# Reading an antibody interface on a hydrogenase chaperone

A tryptophan sits in a short loop between two strands, with a glycine on one side and a phenylalanine on the other. It is the landmark of this site on a HypC/HybG/HupF family hydrogenase formation chaperone from Vogesella. The binder is an antibody Fv, a pair of heavy-chain and light-chain variable domains.

Target sequence: MCMGTPMQVVSPGWFSARCRDRDGSLVDIDTRLLGEVAAGQWLLVFTGAARELLDDTRAAHILAAITALEAALAGHYQPEQHFADLHHREPQLPPHLQALLTPTPPSS

Starting Fv: VH: QITLKESGPTLVKPTQTLTLTCTFSGFIMNTARISISWIRQPPGKALEWLALILGNDDKANNPSLKSRLTVTKDTSKNQVVLTMTNMDPVDTATYYCARMDEFIGFDYWGQGTLVTVSS VL: DIQMTQSPSSLSTSVGDRVTITCRASQGVDKYLAWYQQKPGKAPKLLIYEADTLQSGVASRFSGSGSGTDFTFTISSLQPEDVATYFCQQLYKPHATFGQGTKLEIK

The predicted pose of the binder on its target:
Amino acid sequence: MCMGTPMQVVSPGWFSARCRDRDGSLVDIDTRLLGEVAAGQWLLVFTGAARELLDDTRAAHILAAITALEAALAGHYQPEQHFADLHHREPQLPPHLQALLTPTPPSS
Amino acid sequence: QITLKESGPTLVKPTQTLTLTCTFSGFIMNTARISISWIRQPPGKALEWLALILGNDDKANNPSLKSRLTVTKDTSKNQVVLTMTNMDPVDTATYYCARMDEFIGFDYWGQGTLVTVSS
Amino acid sequence: DIQMTQSPSSLSTSVGDRVTITCRASQGVDKYLAWYQQKPGKAPKLLIYEADTLQSGVASRFSGSGSGTDFTFTISSLQPEDVATYFCQQLYKPHATFGQGTKLEIK
Repeated sequence: MCMGTPMQVVSPGWFSARCRDRDGSLVDIDTRLLGEVAAGQWLLVFTGAARELLDDTRAAHILAAITALEAALAGHYQPEQHFADLHHREPQLPPHLQALLTPTPPSS
Repeated sequence: QITLKESGPTLVKPTQTLTLTCTFSGFIMNTARISISWIRQPPGKALEWLALILGNDDKANNPSLKSRLTVTKDTSKNQVVLTMTNMDPVDTATYYCARMDEFIGFDYWGQGTLVTVSS
Repeated sequence: DIQMTQSPSSLSTSVGDRVTITCRASQGVDKYLAWYQQKPGKAPKLLIYEADTLQSGVASRFSGSGSGTDFTFTISSLQPEDVATYFCQQLYKPHATFGQGTKLEIK
């Protein structure tokens, strides 16, 4: 599920705003769906565009959720260990999928 | 290098429709931060904003003139076109196209074209 | 509409003098105000944005200050090439509005 990123408005523009991302960098965000925004407001940002105004509590909760998800994915996903396990075992298809690889017609 | 240049007729009769073309280069209109506006200046008078257009065809017109103004663009030619109907001698002005950066201002302007409306 | 009112409308002064031009907005525009120079027969040139930030390539004798509704533009030491009309413009709302201009001359 794509979870939007909370960003805080530093400088509002007419159709965009300069916002501070999680890493401290400034990014330009399309704000046309929301209309007027103000410095200090939190925006929920998807793919460079603001979708929702957030209060401080909601922004903090979403940021915490993103941080927790990133920690879980980093601890859960270990490509070298995953590849090593696959390397040590020959890949085998379940029997019903093996039949799909042969050119025999399916049984009626 | 960023440039803008206005082209079109310099003399228009009352009631006629004015069509001006702004040809630009050196930038692309792919964010909501960058837009192109048409701005006019009657001789000896203040600048008056007419209309803007963004890369996604979002537009805004000066409310006092909005029924007379149409702004469009042709991205393949890097052109923005202003159409202004029912011209009157009071519309005699230098017409500019200008790039707007929302956090800076009108940072690049065409040289302008004087349009005179008279019989 | 945000109306921008400049003062004075014209000014005649000597090379080396300090020049001050003011701009008042009819409602608060925060620091979202720009200053332009326009020489006769030429398009405007952006000098200052966000009330006090010099545009790249603009001489340091130009400066701006203010926020909200009251703004000031200053030339610290007038040079002959500064003969021009100066405009303020609000960047707070998309319906851009400009001051009526201040014509600066050298006596």

All structures and outcomes here are computed rather than measured, with each substitution judged by how a structure prediction model scores the interface. Each round is compared with the working design, the best variant so far. Numbering runs sequentially along each chain and follows no antibody scheme.

At the start, target Trp14 lies against heavy-chain Leu52, Met100 and Glu102 and light-chain Pro94. Its neighbour Phe15 meets all three heavy-chain binding loops, or CDRs. The target's nearby strands add charge through Arg18, Asp28, Asp30 and Arg32.

## The charged residues around the loop

Round 1 puts tyrosine in place of light-chain Lys93, and the variant is inferior by the score. This CDR-L3 lysine forms a salt bridge with target Glu36, which a neutral ring cannot reproduce. The lost charge may be the cost, though the variant's placement is too uncertain to reveal what tyrosine touches.

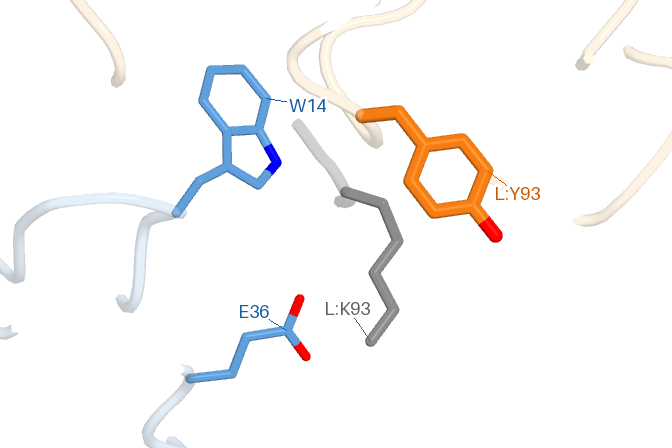
Tyrosine in place of light-chain Lys93, with the old side chain gray, the new one orange, and target Trp14 and Glu36 blue. Throughout, dashed lines are the polar contacts of just the one model drawn; the text follows the consensus of the predictions, so the two can differ.

Glycine in place of heavy-chain Asp58, in round 2, also scores as inferior. The aspartate, in CDR-H2, pairs with target Arg32. No dependable structure emerges for the variant, but glycine has no side chain to make that salt bridge and may also loosen the loop.

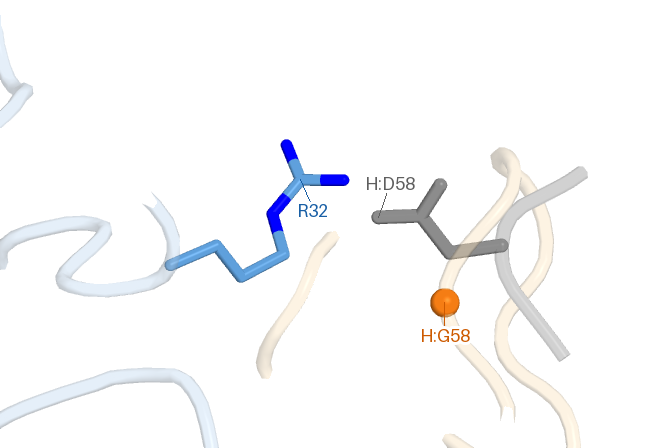
Glycine in place of heavy-chain Asp58, shown with target Arg32.

Round 3 tries histidine in place of heavy-chain Ala32, with an inferior result. The small CDR-H1 alanine nestles against target Phe15, Asp30 and Arg32. A ring plausibly crowds that space, although the model cannot position this variant reliably.

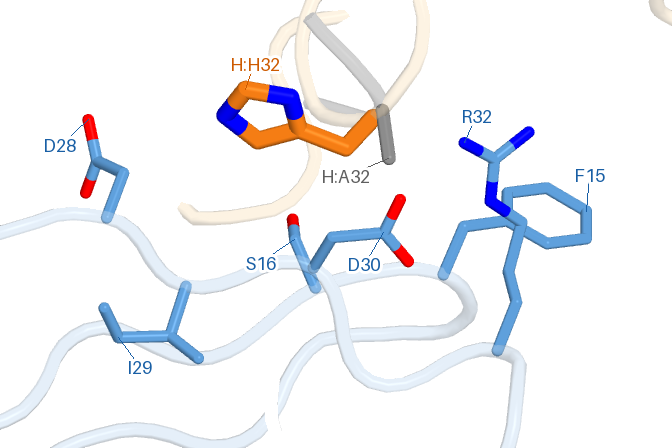
Histidine in place of heavy-chain Ala32, among target residues including Phe15, Asp30 and Arg32.

In round 4, lysine in place of light-chain Glu50 is inferior by the score. This CDR-L2 glutamate has no consistent target partner in the working design, and the variant's arrangement is unclear, so contacts do not explain the result. One possibility is that a positive charge is unwelcome near target Arg18.

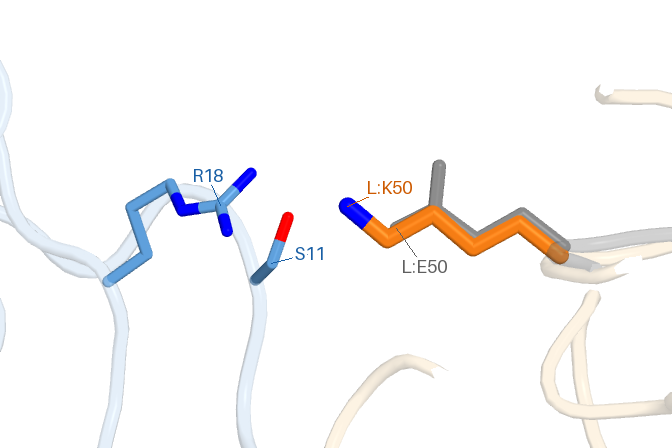
Lysine in place of light-chain Glu50, overlaid on the working design's pose, with target Ser11 and Arg18.

## Facing target Trp14 and Phe15

Round 5 brings phenylalanine in place of heavy-chain Leu54, which proves far inferior. The CDR-H2 leucine rests on target Phe15. Two aromatic rings can pair well, but no trustworthy complex is predicted here, and the larger, flat side chain may simply fit badly.

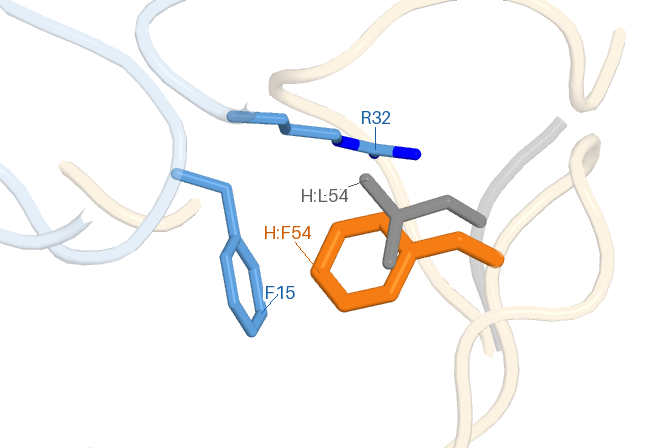
Phenylalanine in place of heavy-chain Leu54, with target Phe15 and Arg32.

With lysine in place of heavy-chain Leu54, round 6 is likewise far inferior by the score. The new contacts are uncertain, but lysine would replace a hydrophobic partner of target Phe15 and bring positive charge toward target Arg32. Together, the two rounds suggest that both shape and nonpolar character matter here.

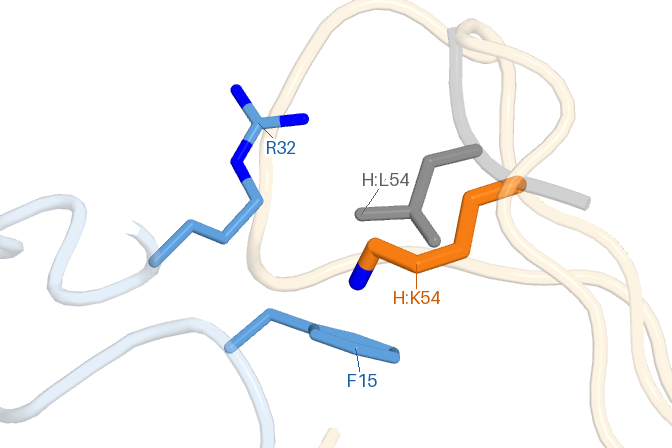
Lysine in place of heavy-chain Leu54, with target Phe15 and Arg32.

Round 7 sets phenylalanine in place of heavy-chain Glu102, and the score rates it far inferior. This CDR-H3 glutamate lies along target Gly13, Trp14 and Phe15. It hydrogen-bonds to the backbone of target Trp14, Phe15 and Ser16, and to the Ser16 side chain. A carboxylate can accept several hydrogen bonds at once, and a phenyl ring offers no equivalent. The variant has no settled position, probably because that anchor is gone.

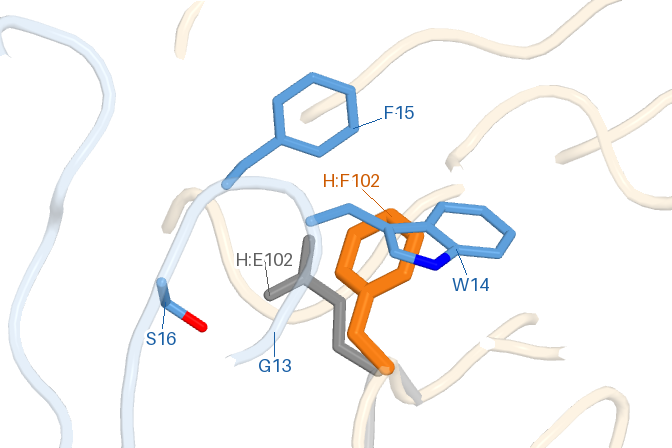
Phenylalanine in place of heavy-chain Glu102, overlaid on the working design's pose, with target Gly13, Trp14, Phe15 and Ser16.

Phenylalanine in place of light-chain Lys93 comes out inferior in round 8. Like tyrosine, it removes the salt bridge to target Glu36 and leaves the complex poorly defined. Either the missing charge or the added ring could be responsible.

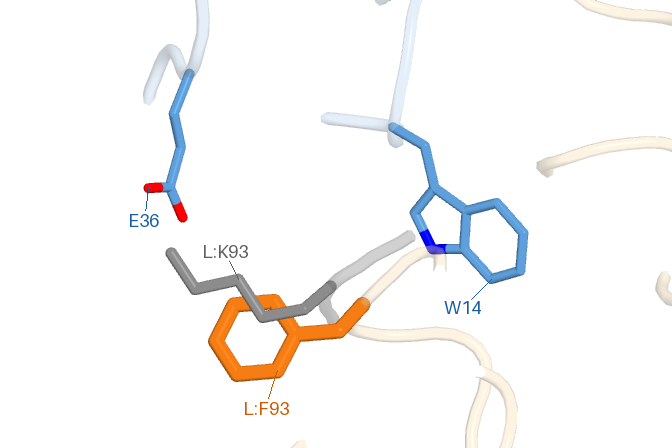
Phenylalanine in place of light-chain Lys93, with target Trp14 and Glu36.

Round 9, tryptophan in place of light-chain Pro94, is inferior by the score. The CDR-L3 proline sits against target Trp14. A second bulky indole may be hard to accommodate, though the prediction is too unsure to show a clash. The starting Fv remains the working design.

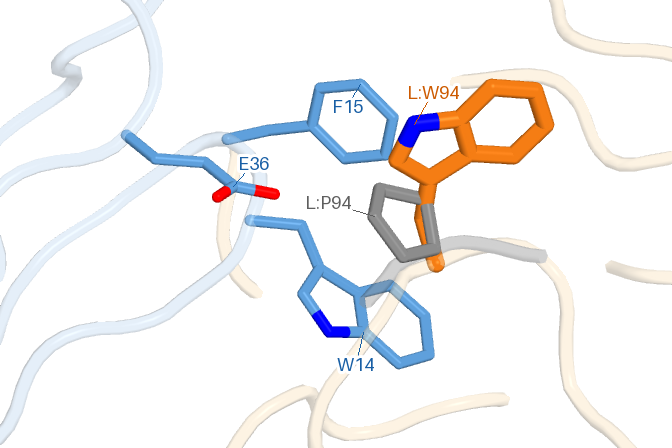
Tryptophan in place of light-chain Pro94, with target Trp14, Phe15 and Glu36.

## Along the target's strands

Round 10 puts phenylalanine in place of heavy-chain Asn56, and the variant is far superior by the score. The CDR-H2 asparagine both touches target Arg32 and hydrogen-bonds to it. Phenylalanine gives up the bond and keeps the packing. Arginine's flat, charged end often lies favorably against aromatic rings, which may explain why the trade pays. This variant becomes the working design.

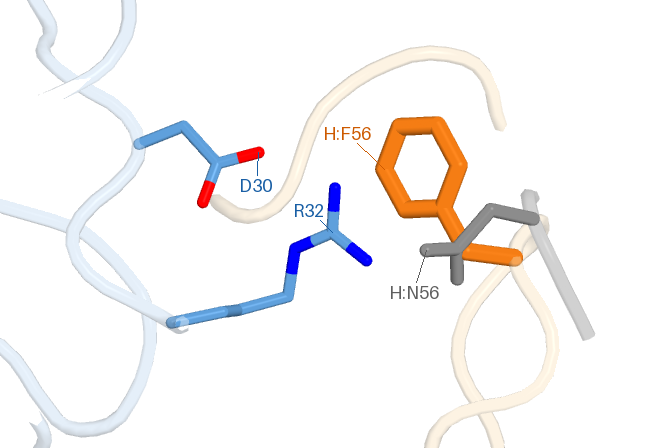
Phenylalanine in place of heavy-chain Asn56, with target Asp30 and Arg32.

Proline in place of heavy-chain Phe103 gives a far inferior result in round 11. The CDR-H3 ring spans target Ser11, Gly13, Ala17 and Arg18. The variant cannot be placed with confidence, but proline would cover much less surface and could bend the backbone next to heavy-chain Glu102.

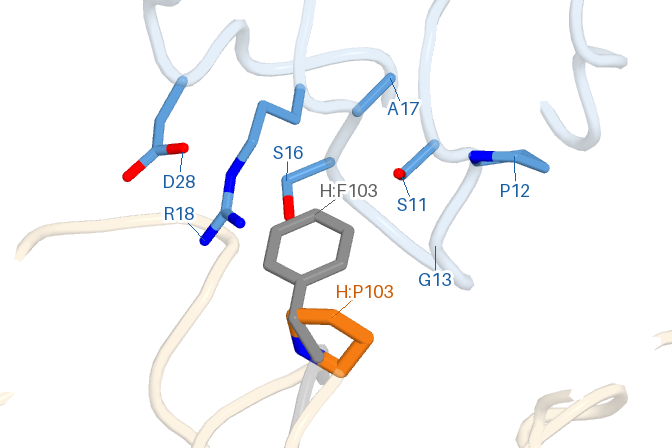
Proline in place of heavy-chain Phe103, overlaid on the working design's pose, with target residues including Ser11, Gly13, Ala17 and Arg18.

In round 12, leucine in place of heavy-chain Arg33 scores as far inferior. This CDR-H1 arginine forms a salt bridge with target Asp28 while sitting close to the like charge of target Arg18. Leucine, whose own contacts are unresolved, removes both attraction and repulsion. The outcome suggests that the attraction matters more.

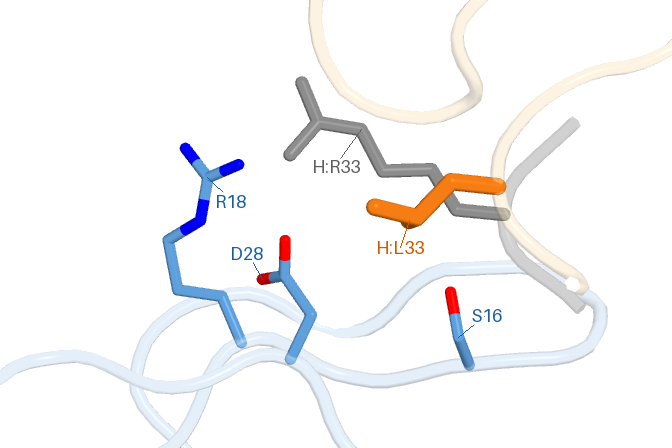
Leucine in place of heavy-chain Arg33, with target Ser16, Arg18 and Asp28.

## Back at the aromatic pair

Round 13 tries lysine in place of light-chain Pro94, and it is superior by the score. Where proline touches only target Trp14, lysine reaches both Trp14 and Phe15. Its long, flexible side chain can plausibly follow the rings in a way that rigid tryptophan cannot.

Contacts shift elsewhere too. Heavy-chain Trp49, in the framework, now meets target Trp14, heavy-chain Asp58 meets target Phe15, and heavy-chain Phe103 meets target Pro12. Light-chain Lys93 loses its salt bridge to target Glu36, so that pairing appears dispensable in this setting. The substitution joins heavy-chain Phe56 in the working design.

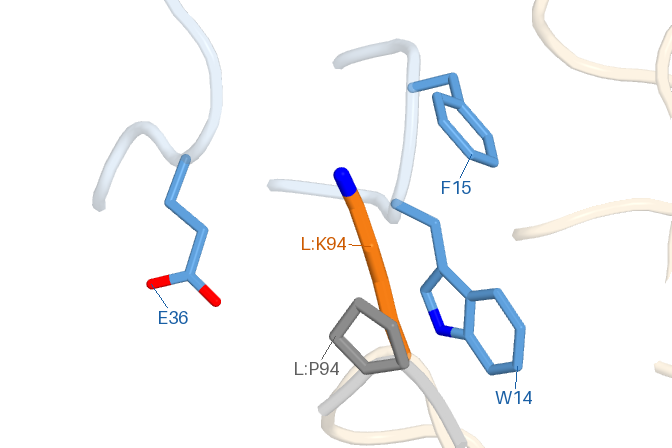
Lysine in place of light-chain Pro94, with target Trp14, Phe15 and Glu36.

Asparagine in place of heavy-chain Leu54 is inferior in round 14. Although close to leucine in size, the polar asparagine only grazes target Phe15. Target Pro12 loses its contact with heavy-chain Phe103 and its backbone hydrogen bond with light-chain Tyr32, while heavy-chain Arg33 again approaches target Arg18. Leucine stays, and all three replacements point to a preference for its branched hydrocarbon shape.

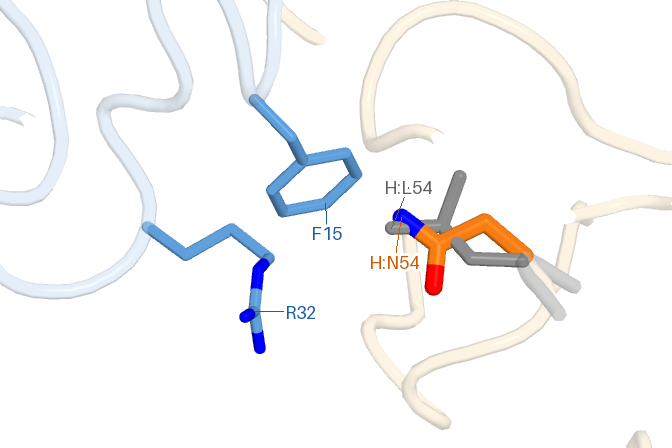
Asparagine in place of heavy-chain Leu54, with target Phe15 and Arg32.

Round 15 places serine in place of light-chain Leu91, and the score is essentially unchanged. Both versions of this CDR-L3 residue touch target Trp14 and hydrogen-bond to it through their own backbone, which may explain the tolerance. Elsewhere, light-chain Lys93 gains contact with target Glu36 and heavy-chain Arg33 nears target Arg18. Heavy-chain Phe103 leaves target Pro12, and light-chain Glu50 loses the salt bridge it now makes with target Arg18 in the working design. Serine is not carried forward.

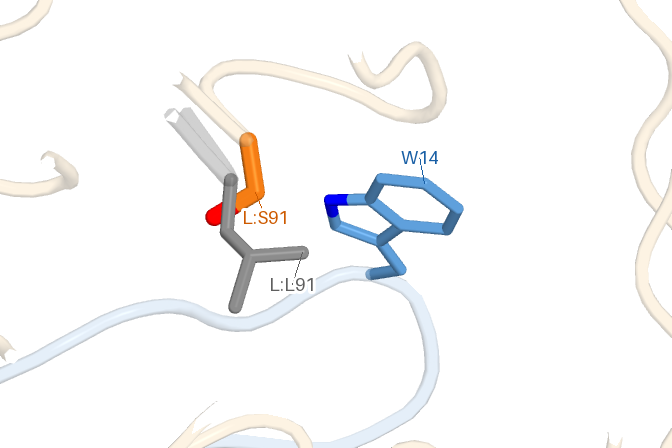
Serine in place of light-chain Leu91, with target Trp14.

## The whole interface

The best design carries phenylalanine in place of heavy-chain Asn56 and lysine in place of light-chain Pro94. It is far superior to the start by the score, and its interface is predicted with moderate confidence.

Final Fv: VH: QITLKESGPTLVKPTQTLTLTCTFSGFIMNTARISISWIRQPPGKALEWLALILGFDDKANNPSLKSRLTVTKDTSKNQVVLTMTNMDPVDTATYYCARMDEFIGFDYWGQGTLVTVSS VL: DIQMTQSPSSLSTSVGDRVTITCRASQGVDKYLAWYQQKPGKAPKLLIYEADTLQSGVASRFSGSGSGTDFTFTISSLQPEDVATYFCQQLYKKHATFGQGTKLEIK

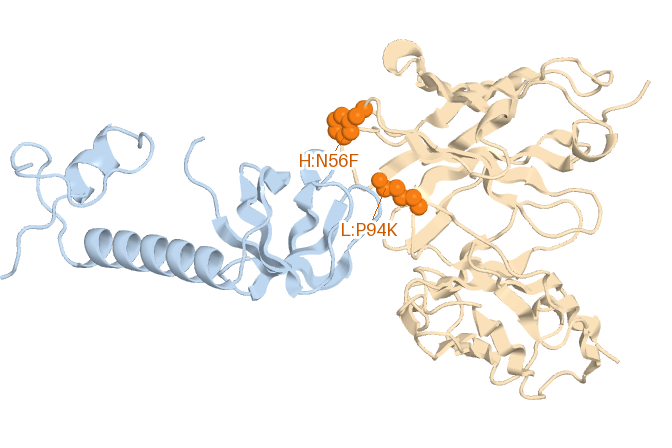
The final complex, with the target pale blue, the binder pale orange, and the side chains that differ from the start as orange spheres.

The predictions favor a binder that surrounds target Trp14 and Phe15 while holding their backbone. That means a hydrogen-bond-accepting glutamate at heavy-chain 102, a broad aromatic ring at heavy-chain 103, a nonpolar leucine at heavy-chain 54 and a long, flexible lysine at light-chain 94. Light-chain 91 accepts either leucine or serine.

Around target Arg32, they favor an aromatic ring at heavy-chain 56, an acid at heavy-chain 58 and a small residue at heavy-chain 32. Complementary charges complete the site, with heavy-chain Arg33 facing target Asp28 and light-chain Glu50 facing target Arg18.

The modelled results argue against removing or reversing those charges, and against proline at heavy-chain 103. They also discourage adding aromatic rings indiscriminately: one helps at heavy-chain 56, but those tried at heavy-chain 32, 54 and 102 and light-chain 93 and 94 all make the predicted interface worse.